# Minibinder designs against the phage tail E family protein

Target, phage tail E family protein: MKNKTVTLIQPLKRGETEINEIRLIKPNVNALKGLKMFDVMQMDVDAYCQLLPRITQPSLGKVEILNLDPIDFTALCSETIGFFVKTETNEETAEDMTAELQA

Starting binder: SNEALAMMVLILQISHIILVDLAGVPEKDAKKVVKMVKHNSKEETLKAIKKALGLEDEDSDDEDKKFIYEQLEENVEHFHKAMNQ

The predicted pose of the binder on its target:
């Protein structure tokens, strides 16, 4: 399984410890249970409050997620989405659908 | 509208990702199923999805594939709602 490291612009503090880097793990079905892939792909805050604890090392808590710098939150979401984006079929589908609706 | 078109495209893209990346369906088969979403009835499409996931047997206890089916069923529903707007 692939891993990515995200460097936080605003480090998290846990007591005397400062966390600057988050390891992000590609979600599997088990990590996505109870969630909708649609919400994950749209960077839904409530979905990521449930998903990020399952796929981050160290595991992020809900309060920490809600208090993230918006740039850091967006970076975590974007890198998560990036595990799934890469198919020419998805581009072809978008082009086909656009052509059909505009004809 | 442009917003309805964008929603329908997103739904198809997400459904393809689910079939390939989560369910492990061969990309050729996933492409055929995704085309059915826009060209076939809901019932025909859901039947094809069950076949692609190996869920034709109702005694199956593959909870991961059942979760995946539920995601795809909702996506098909949302696609047809967007198409009717």

All structures and binding outcomes here were predicted by computation, and none was measured.

## Design 1: Q13P, I14V and Q71N

Q13P, I14V and Q71N, applied to the starting binder, were predicted to yield a far looser binder, so the start remained the reference. Originally, binder Q13 hydrogen-bonded to the target backbone at N90, Q71 did so at L35 and M37, and I14 lay against target M37, F38 and M41. The variant could not be placed reliably. Proline may have distorted helix 1, and asparagine may have lacked glutamine's reach, but the replacements were not separated.

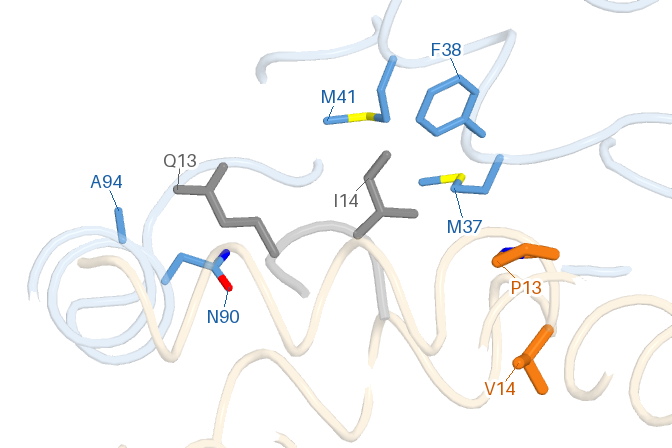
Q13P and I14V laid onto the earlier pose near target M37, F38, M41 and N90, with old side chains gray, new ones orange and target residues blue. In every panel, a dashed line is a polar contact in that particular model; the text follows the consensus of the predictions, so the two can differ.

## Design 2: V9L

The predicted binding outlook for V9L was neutral, and the reference was kept. On helix 1, valine had touched target A94, whereas the longer leucine reached target M97 and L101. Binder H16 also met target T93. One set of hydrophobic contacts seems to have been traded for another of similar worth.

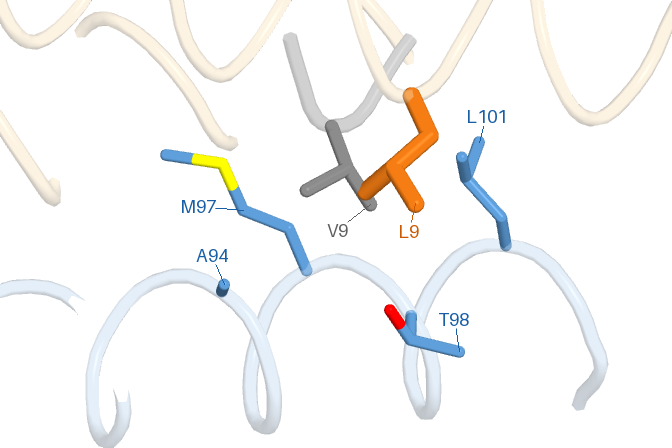
V9L beside target A94, M97, T98 and L101.

## Design 3: I14Y

With I14Y installed, the binder was expected to prove far inferior, and the replacement was dropped. Isoleucine had projected from helix 1 into the hydrophobic cluster of target M37, F38 and M41. Tyrosine gave no dependable pose, plausibly because its ring and polar hydroxyl could not be accommodated there.

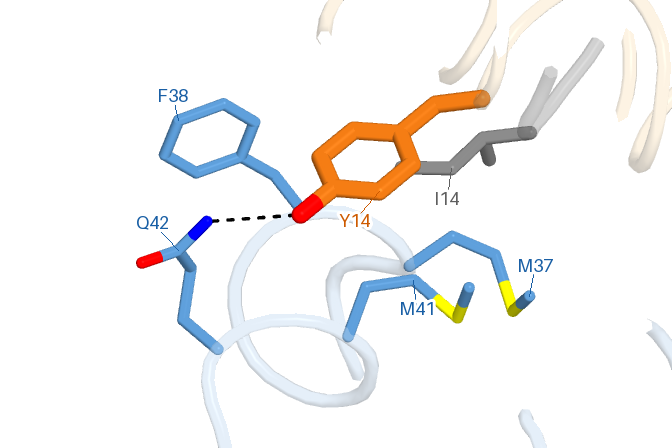
I14Y with target M37, F38, M41 and Q42.

## Design 4: I17S

I17S was a large predicted gain for binding and became the reference. Isoleucine on helix 1 had simply rested on target F84. Serine kept that contact and added a hydrogen bond to the F84 backbone, while binder D21 gained packing and a salt bridge with target K26. Binder L10 moved from target F38 to M41, and binder I14 left target M37 and F38. A small polar side chain probably suited this spot by satisfying an exposed backbone group and letting the helix settle differently.

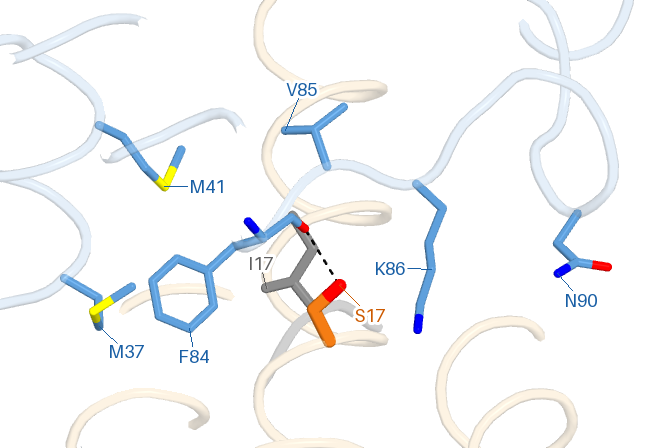
I17S among target M37, M41, F84, V85 and K86.

## Design 5: L5M, K38M and H78K

L5M, K38M and H78K together yielded a much looser binder in the prediction and were not kept. On helix 1, M5 made fuller contact with target T98 and L101 than leucine had. On helix 2, M38 gave up lysine's salt bridge to target E100 and exchanged target M97 for L101. On helix 4, K78 only grazed target F38, where histidine had packed. Losing the salt bridge or the ring contact could have mattered, but this design could not assign the blame.

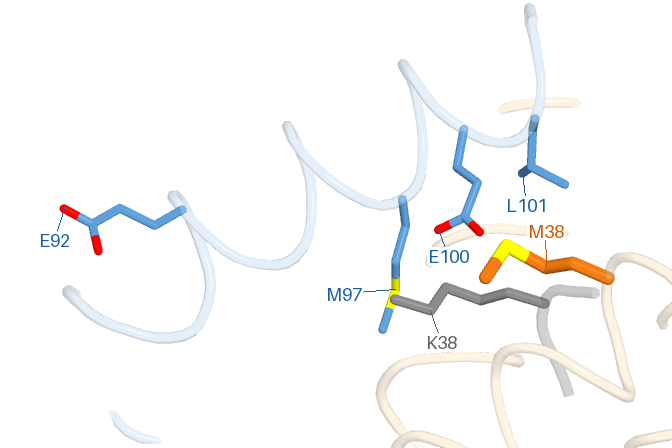
K38M near target M97, E100 and L101.

## Design 6: L5I, D21S and H78K

For L5I, D21S and H78K, the computed outlook was strongly negative, and the reference stood. No trustworthy pose emerged. In the reference, binder D21 paired with target K26 and K86, binder H78 leaned on target F38, and binder L5 made only slight contact. A neutral serine cannot form those salt bridges, which offered one explanation, although H78K was also shared with the previous design.

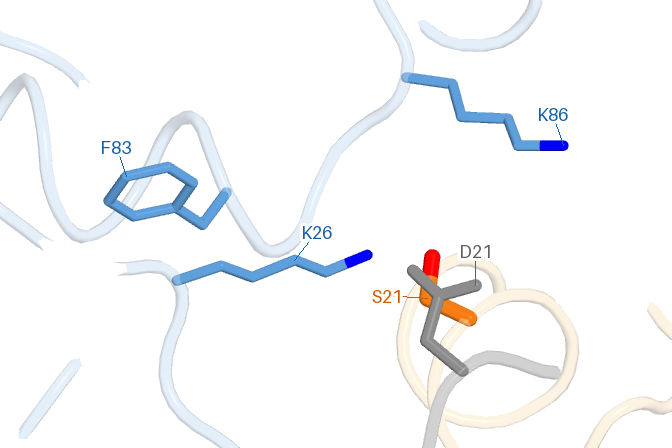
D21S with target K26, F83 and K86.

## Design 7: D64Y

Carrying D64Y, the binder was expected to be far inferior, and the design was set aside. Aspartate on helix 4 had touched target V29 and formed a salt bridge with target K33. Tyrosine kept only the V29 contact, and binder D21 and L22 lost their packing on target K26 and N28, respectively. The negative charge appeared to matter more here than added surface.

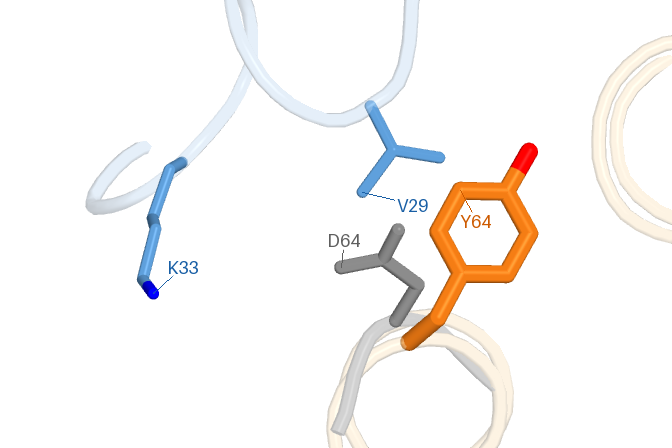
D64Y beside target V29 and K33.

## Design 8: I18V, F67Y and E74R

I18V, F67Y and E74R were a large predicted loss for binding and were discarded. Binder I18 had contacted target M37, F67 had covered target L32 and K33, and E74 had lain against target K36. The variant's placement was too uncertain to read contacts from. Arginine may have repelled that lysine, but a shortened side chain at position 18 or an added hydroxyl at 67 could also have contributed.

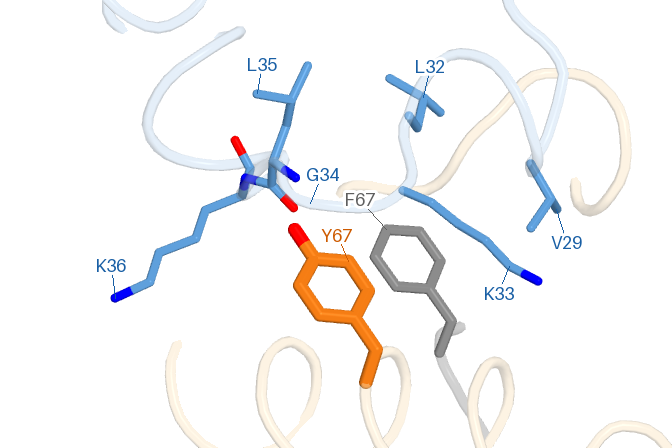
F67Y laid onto the earlier pose, near target V29, L32, K33 and K36.

## Design 9: V9L, K38R and N75W

Applying V9L, K38R and N75W was predicted to loosen binding greatly, leaving the reference unchanged. Binder L9 reached target M97 and L101, and R38 hydrogen-bonded to the target E100 backbone in place of lysine's salt bridge. On helix 4, W75 spread across target M37, F38 and M41, where asparagine had made little contact. However, binder M7 and L10 lost target F38 and M41, respectively, and binder D21 lost its bridge to target K86. Since V9L had been neutral earlier, suspicion fell on the other two, perhaps through crowding by tryptophan.

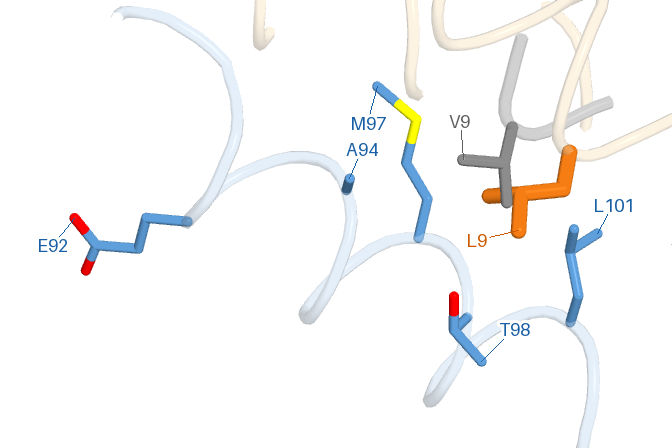
V9L among target A94, M97, T98 and L101.

## Design 10: I18V, L22F and D64R

The modelled outlook for I18V, L22F and D64R was strongly negative, and none was retained. On helix 1, V18 nearly lost target M37, while F22 added target V29 and L32 to leucine's contacts with N28 and F84. Binder R64 still touched target V29 but had no salt bridge to K33. Charge reversal beside that lysine was a plausible cause, though it was not isolated.

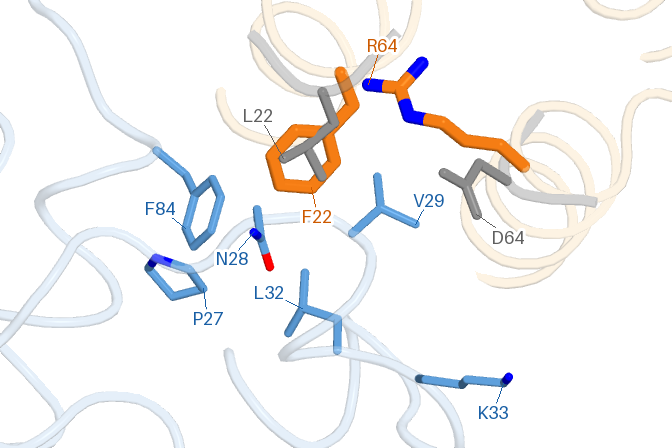
L22F and D64R with target N28, V29, L32, K33 and F84.

## Design 11: Q13H, D21Q and Q71M

With Q13H, D21Q and Q71M in place, the binder was predicted to be far inferior, so the reference held. Binder H13 gained contacts with target A94 and M97, including a hydrogen bond to the A94 backbone. Binder Q21, however, offered only a hydrogen bond to target K26 instead of salt bridges to K26 and K86, and M71 could not make glutamine's bond to the target M37 backbone. These polar losses probably outweighed the new contacts.

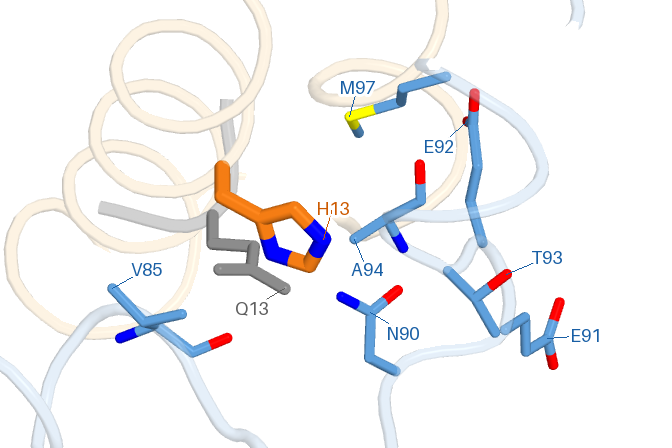
Q13H near target V85, N90, A94 and M97.

## Design 12: D64L

D64L was a large computed loss for binding and was not adopted. Leucine preserved the contact with target V29 but removed the salt bridge to target K33, and a new hydrogen bond from binder Q71 to the target L35 backbone did not compensate. Together with D64Y, this pointed to the charge as aspartate's main contribution.

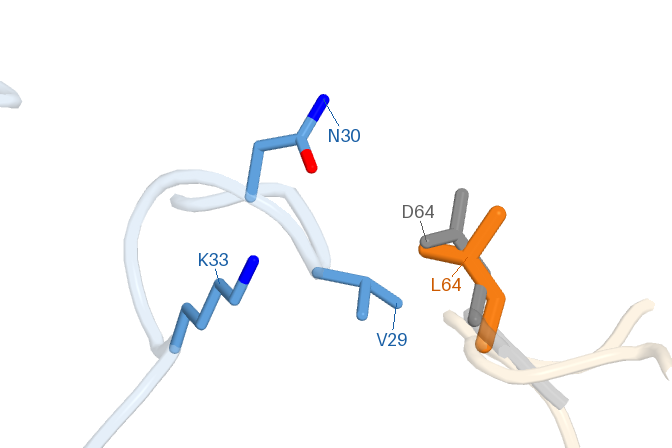
D64L beside target V29, N30 and K33.

## Design 13: S17M, D64T and I68V

S17M, D64T and I68V yielded a far looser modelled binder and were rejected. Binder M17 touched target M41 and F84 without serine's backbone hydrogen bond, T64 lacked the bridge to target K33, and V68 no longer held target V29. The whole pose shifted. Two polar interactions supported by earlier single replacements had gone at once, which likely accounted for much of the decline.

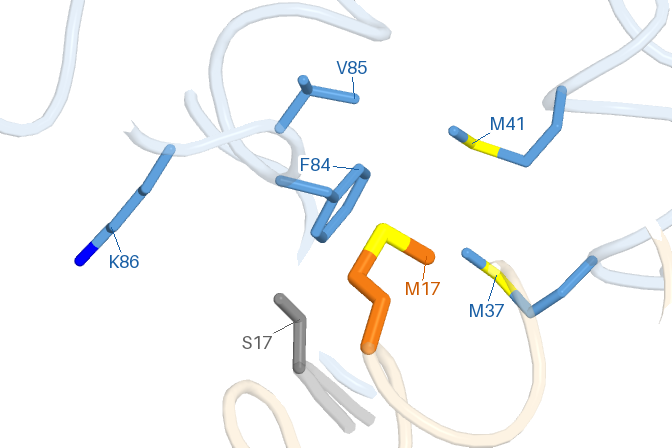
S17M with target M37, M41, F84 and V85.

## Design 14: I14V

The predicted outlook for I14V alone was positive, and it joined I17S in the reference. Isoleucine had contacted target M41 and V85, whereas valine nestled among target M37, M41 and F84, and binder I11 gained target F38. Given the tyrosine result, this site seemed to prefer a compact hydrophobic residue. Design 1 therefore probably suffered from Q13P or Q71N, although it also lacked S17.

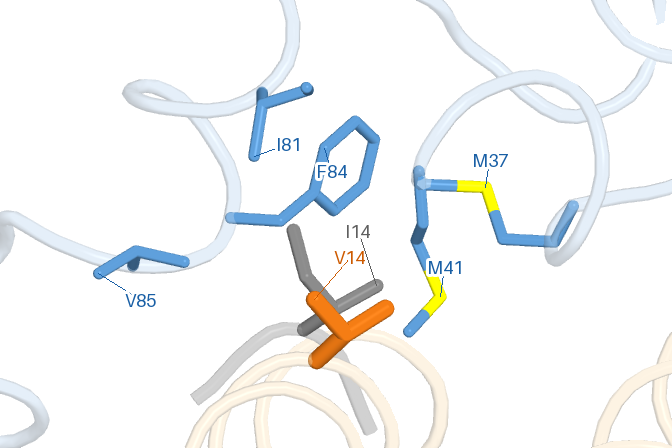
I14V among target M37, M41, F84 and V85.

## Design 15: I11K, H39Y and H78F

With I11K, H39Y and H78F installed, a far inferior binder was expected, and the reference stayed. On helix 1, K11 kept target F38 but lost M41. Binder Y39, on helix 2, and F78 made no stable target contact, whereas the histidines had brushed target E100 and packed against target F38, respectively. A charge beside the hydrophobic cluster may have been costly, as may the lost contact at position 78.

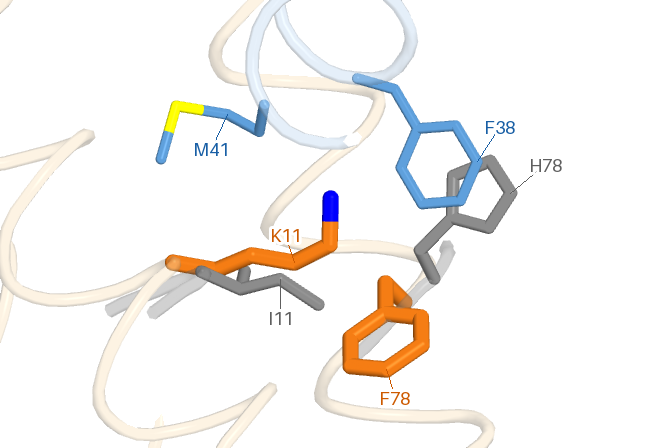
I11K and H78F near target F38 and M41.

## Design 16: E74M

E74M was predicted to be binding-neutral and was not carried forward. Glutamate on helix 4 had touched target F38 in this reference, and methionine lay against target K36 instead. The exchange suggested that this position did not depend on its negative charge.

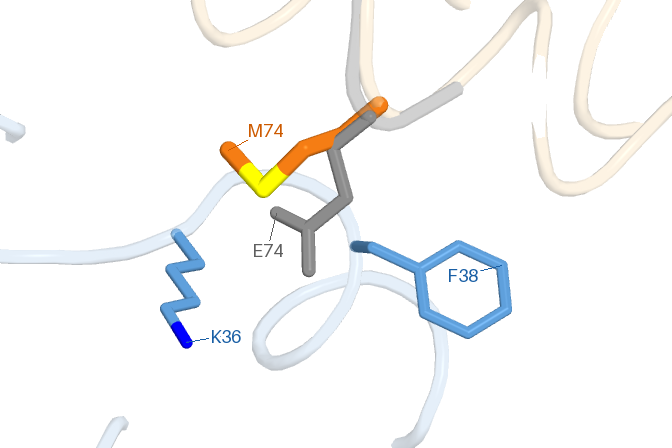
E74M beside target K36 and F38.

## Design 17: E27D

E27D yielded a binder computed to be equivalent to the reference, which was kept. Glutamate on helix 2 had rested on target T89, which the shorter aspartate scarcely reached. That contact apparently contributed little.

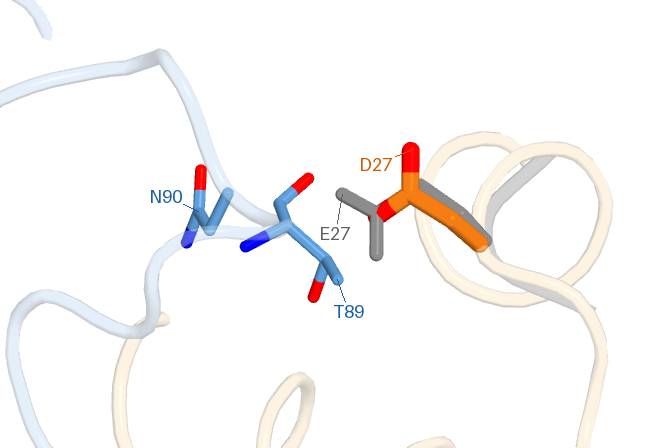
E27D with target T89 and N90.

## Design 18: A6K, K38M and N75L

For A6K, K38M and N75L, the predicted outlook was positive, and all three entered the reference. Binder position 6 had no consistent target contact before or after. Binder M38 packed along target M97, E100 and L101, while binder K35 took over the salt bridge to E100. Binder L75 sat against target F38 and M41, which asparagine had only skimmed, although binder M7 and I11 lost F38. Better hydrophobic matching may explain the gain, but no replacement was isolated, and K38M had also appeared in the unfavorable design 5.

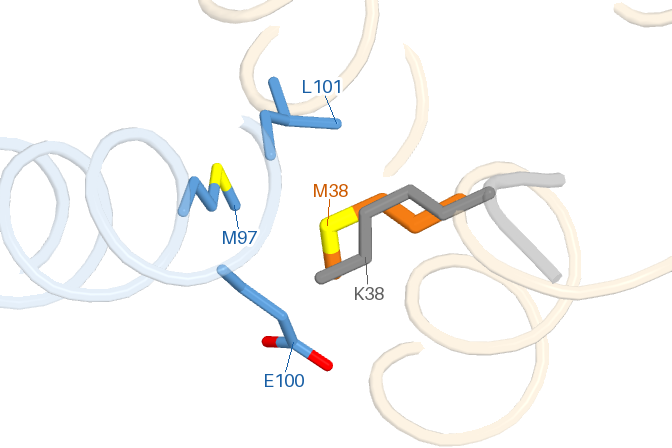
K38M against target M97, E100 and L101.

## The final design

Design 18, carrying A6K, I14V, I17S, K38M and N75L, was the best overall. It was predicted to bind far better than the start, with a confidently modelled interface.

Final binder: SNEALKMMVLILQVSHSILVDLAGVPEKDAKKVVKMVMHNSKEETLKAIKKALGLEDEDSDDEDKKFIYEQLEELVEHFHKAMNQ

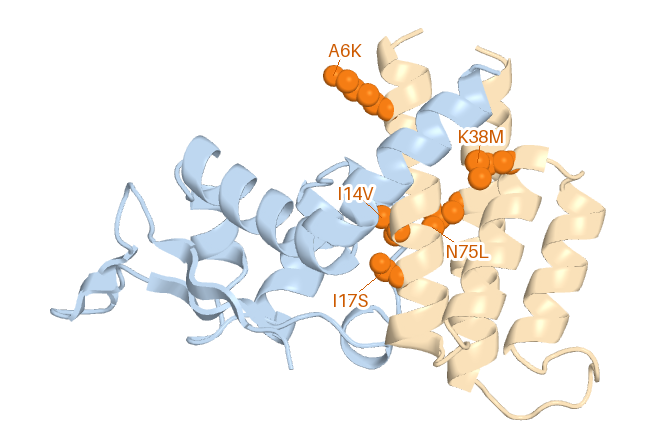
The whole final complex, with the target pale blue, the binder pale orange and side chains that differ from the start as orange spheres.

## What the predictions favored

The predictions favored moderately sized hydrophobic side chains against target M37, F38, M41 and F84, supplied by binder L10, V14, I18, L22 and L75. A second patch, on target A94, M97 and L101, was covered by binder L5, M8, V9, L12 and M38.

Polar anchors surrounded this packing. The best supported were a small hydrogen-bonding residue at binder position 17, facing the target F84 backbone, and an acid at position 64, facing target K33. Binder D21 between target K26 and K86, the backbone hydrogen bonds from binder Q13 and Q71, and binder H78 on target F38 also looked worth preserving, though that evidence came from combined replacements.

Binder positions 9, 27 and 74 tolerated leucine, aspartate and methionine, respectively, without benefit. The predictions disfavored a bulky aromatic at position 14, every replacement tried for D64 and, more broadly, extra packing bought at the expense of the polar anchors.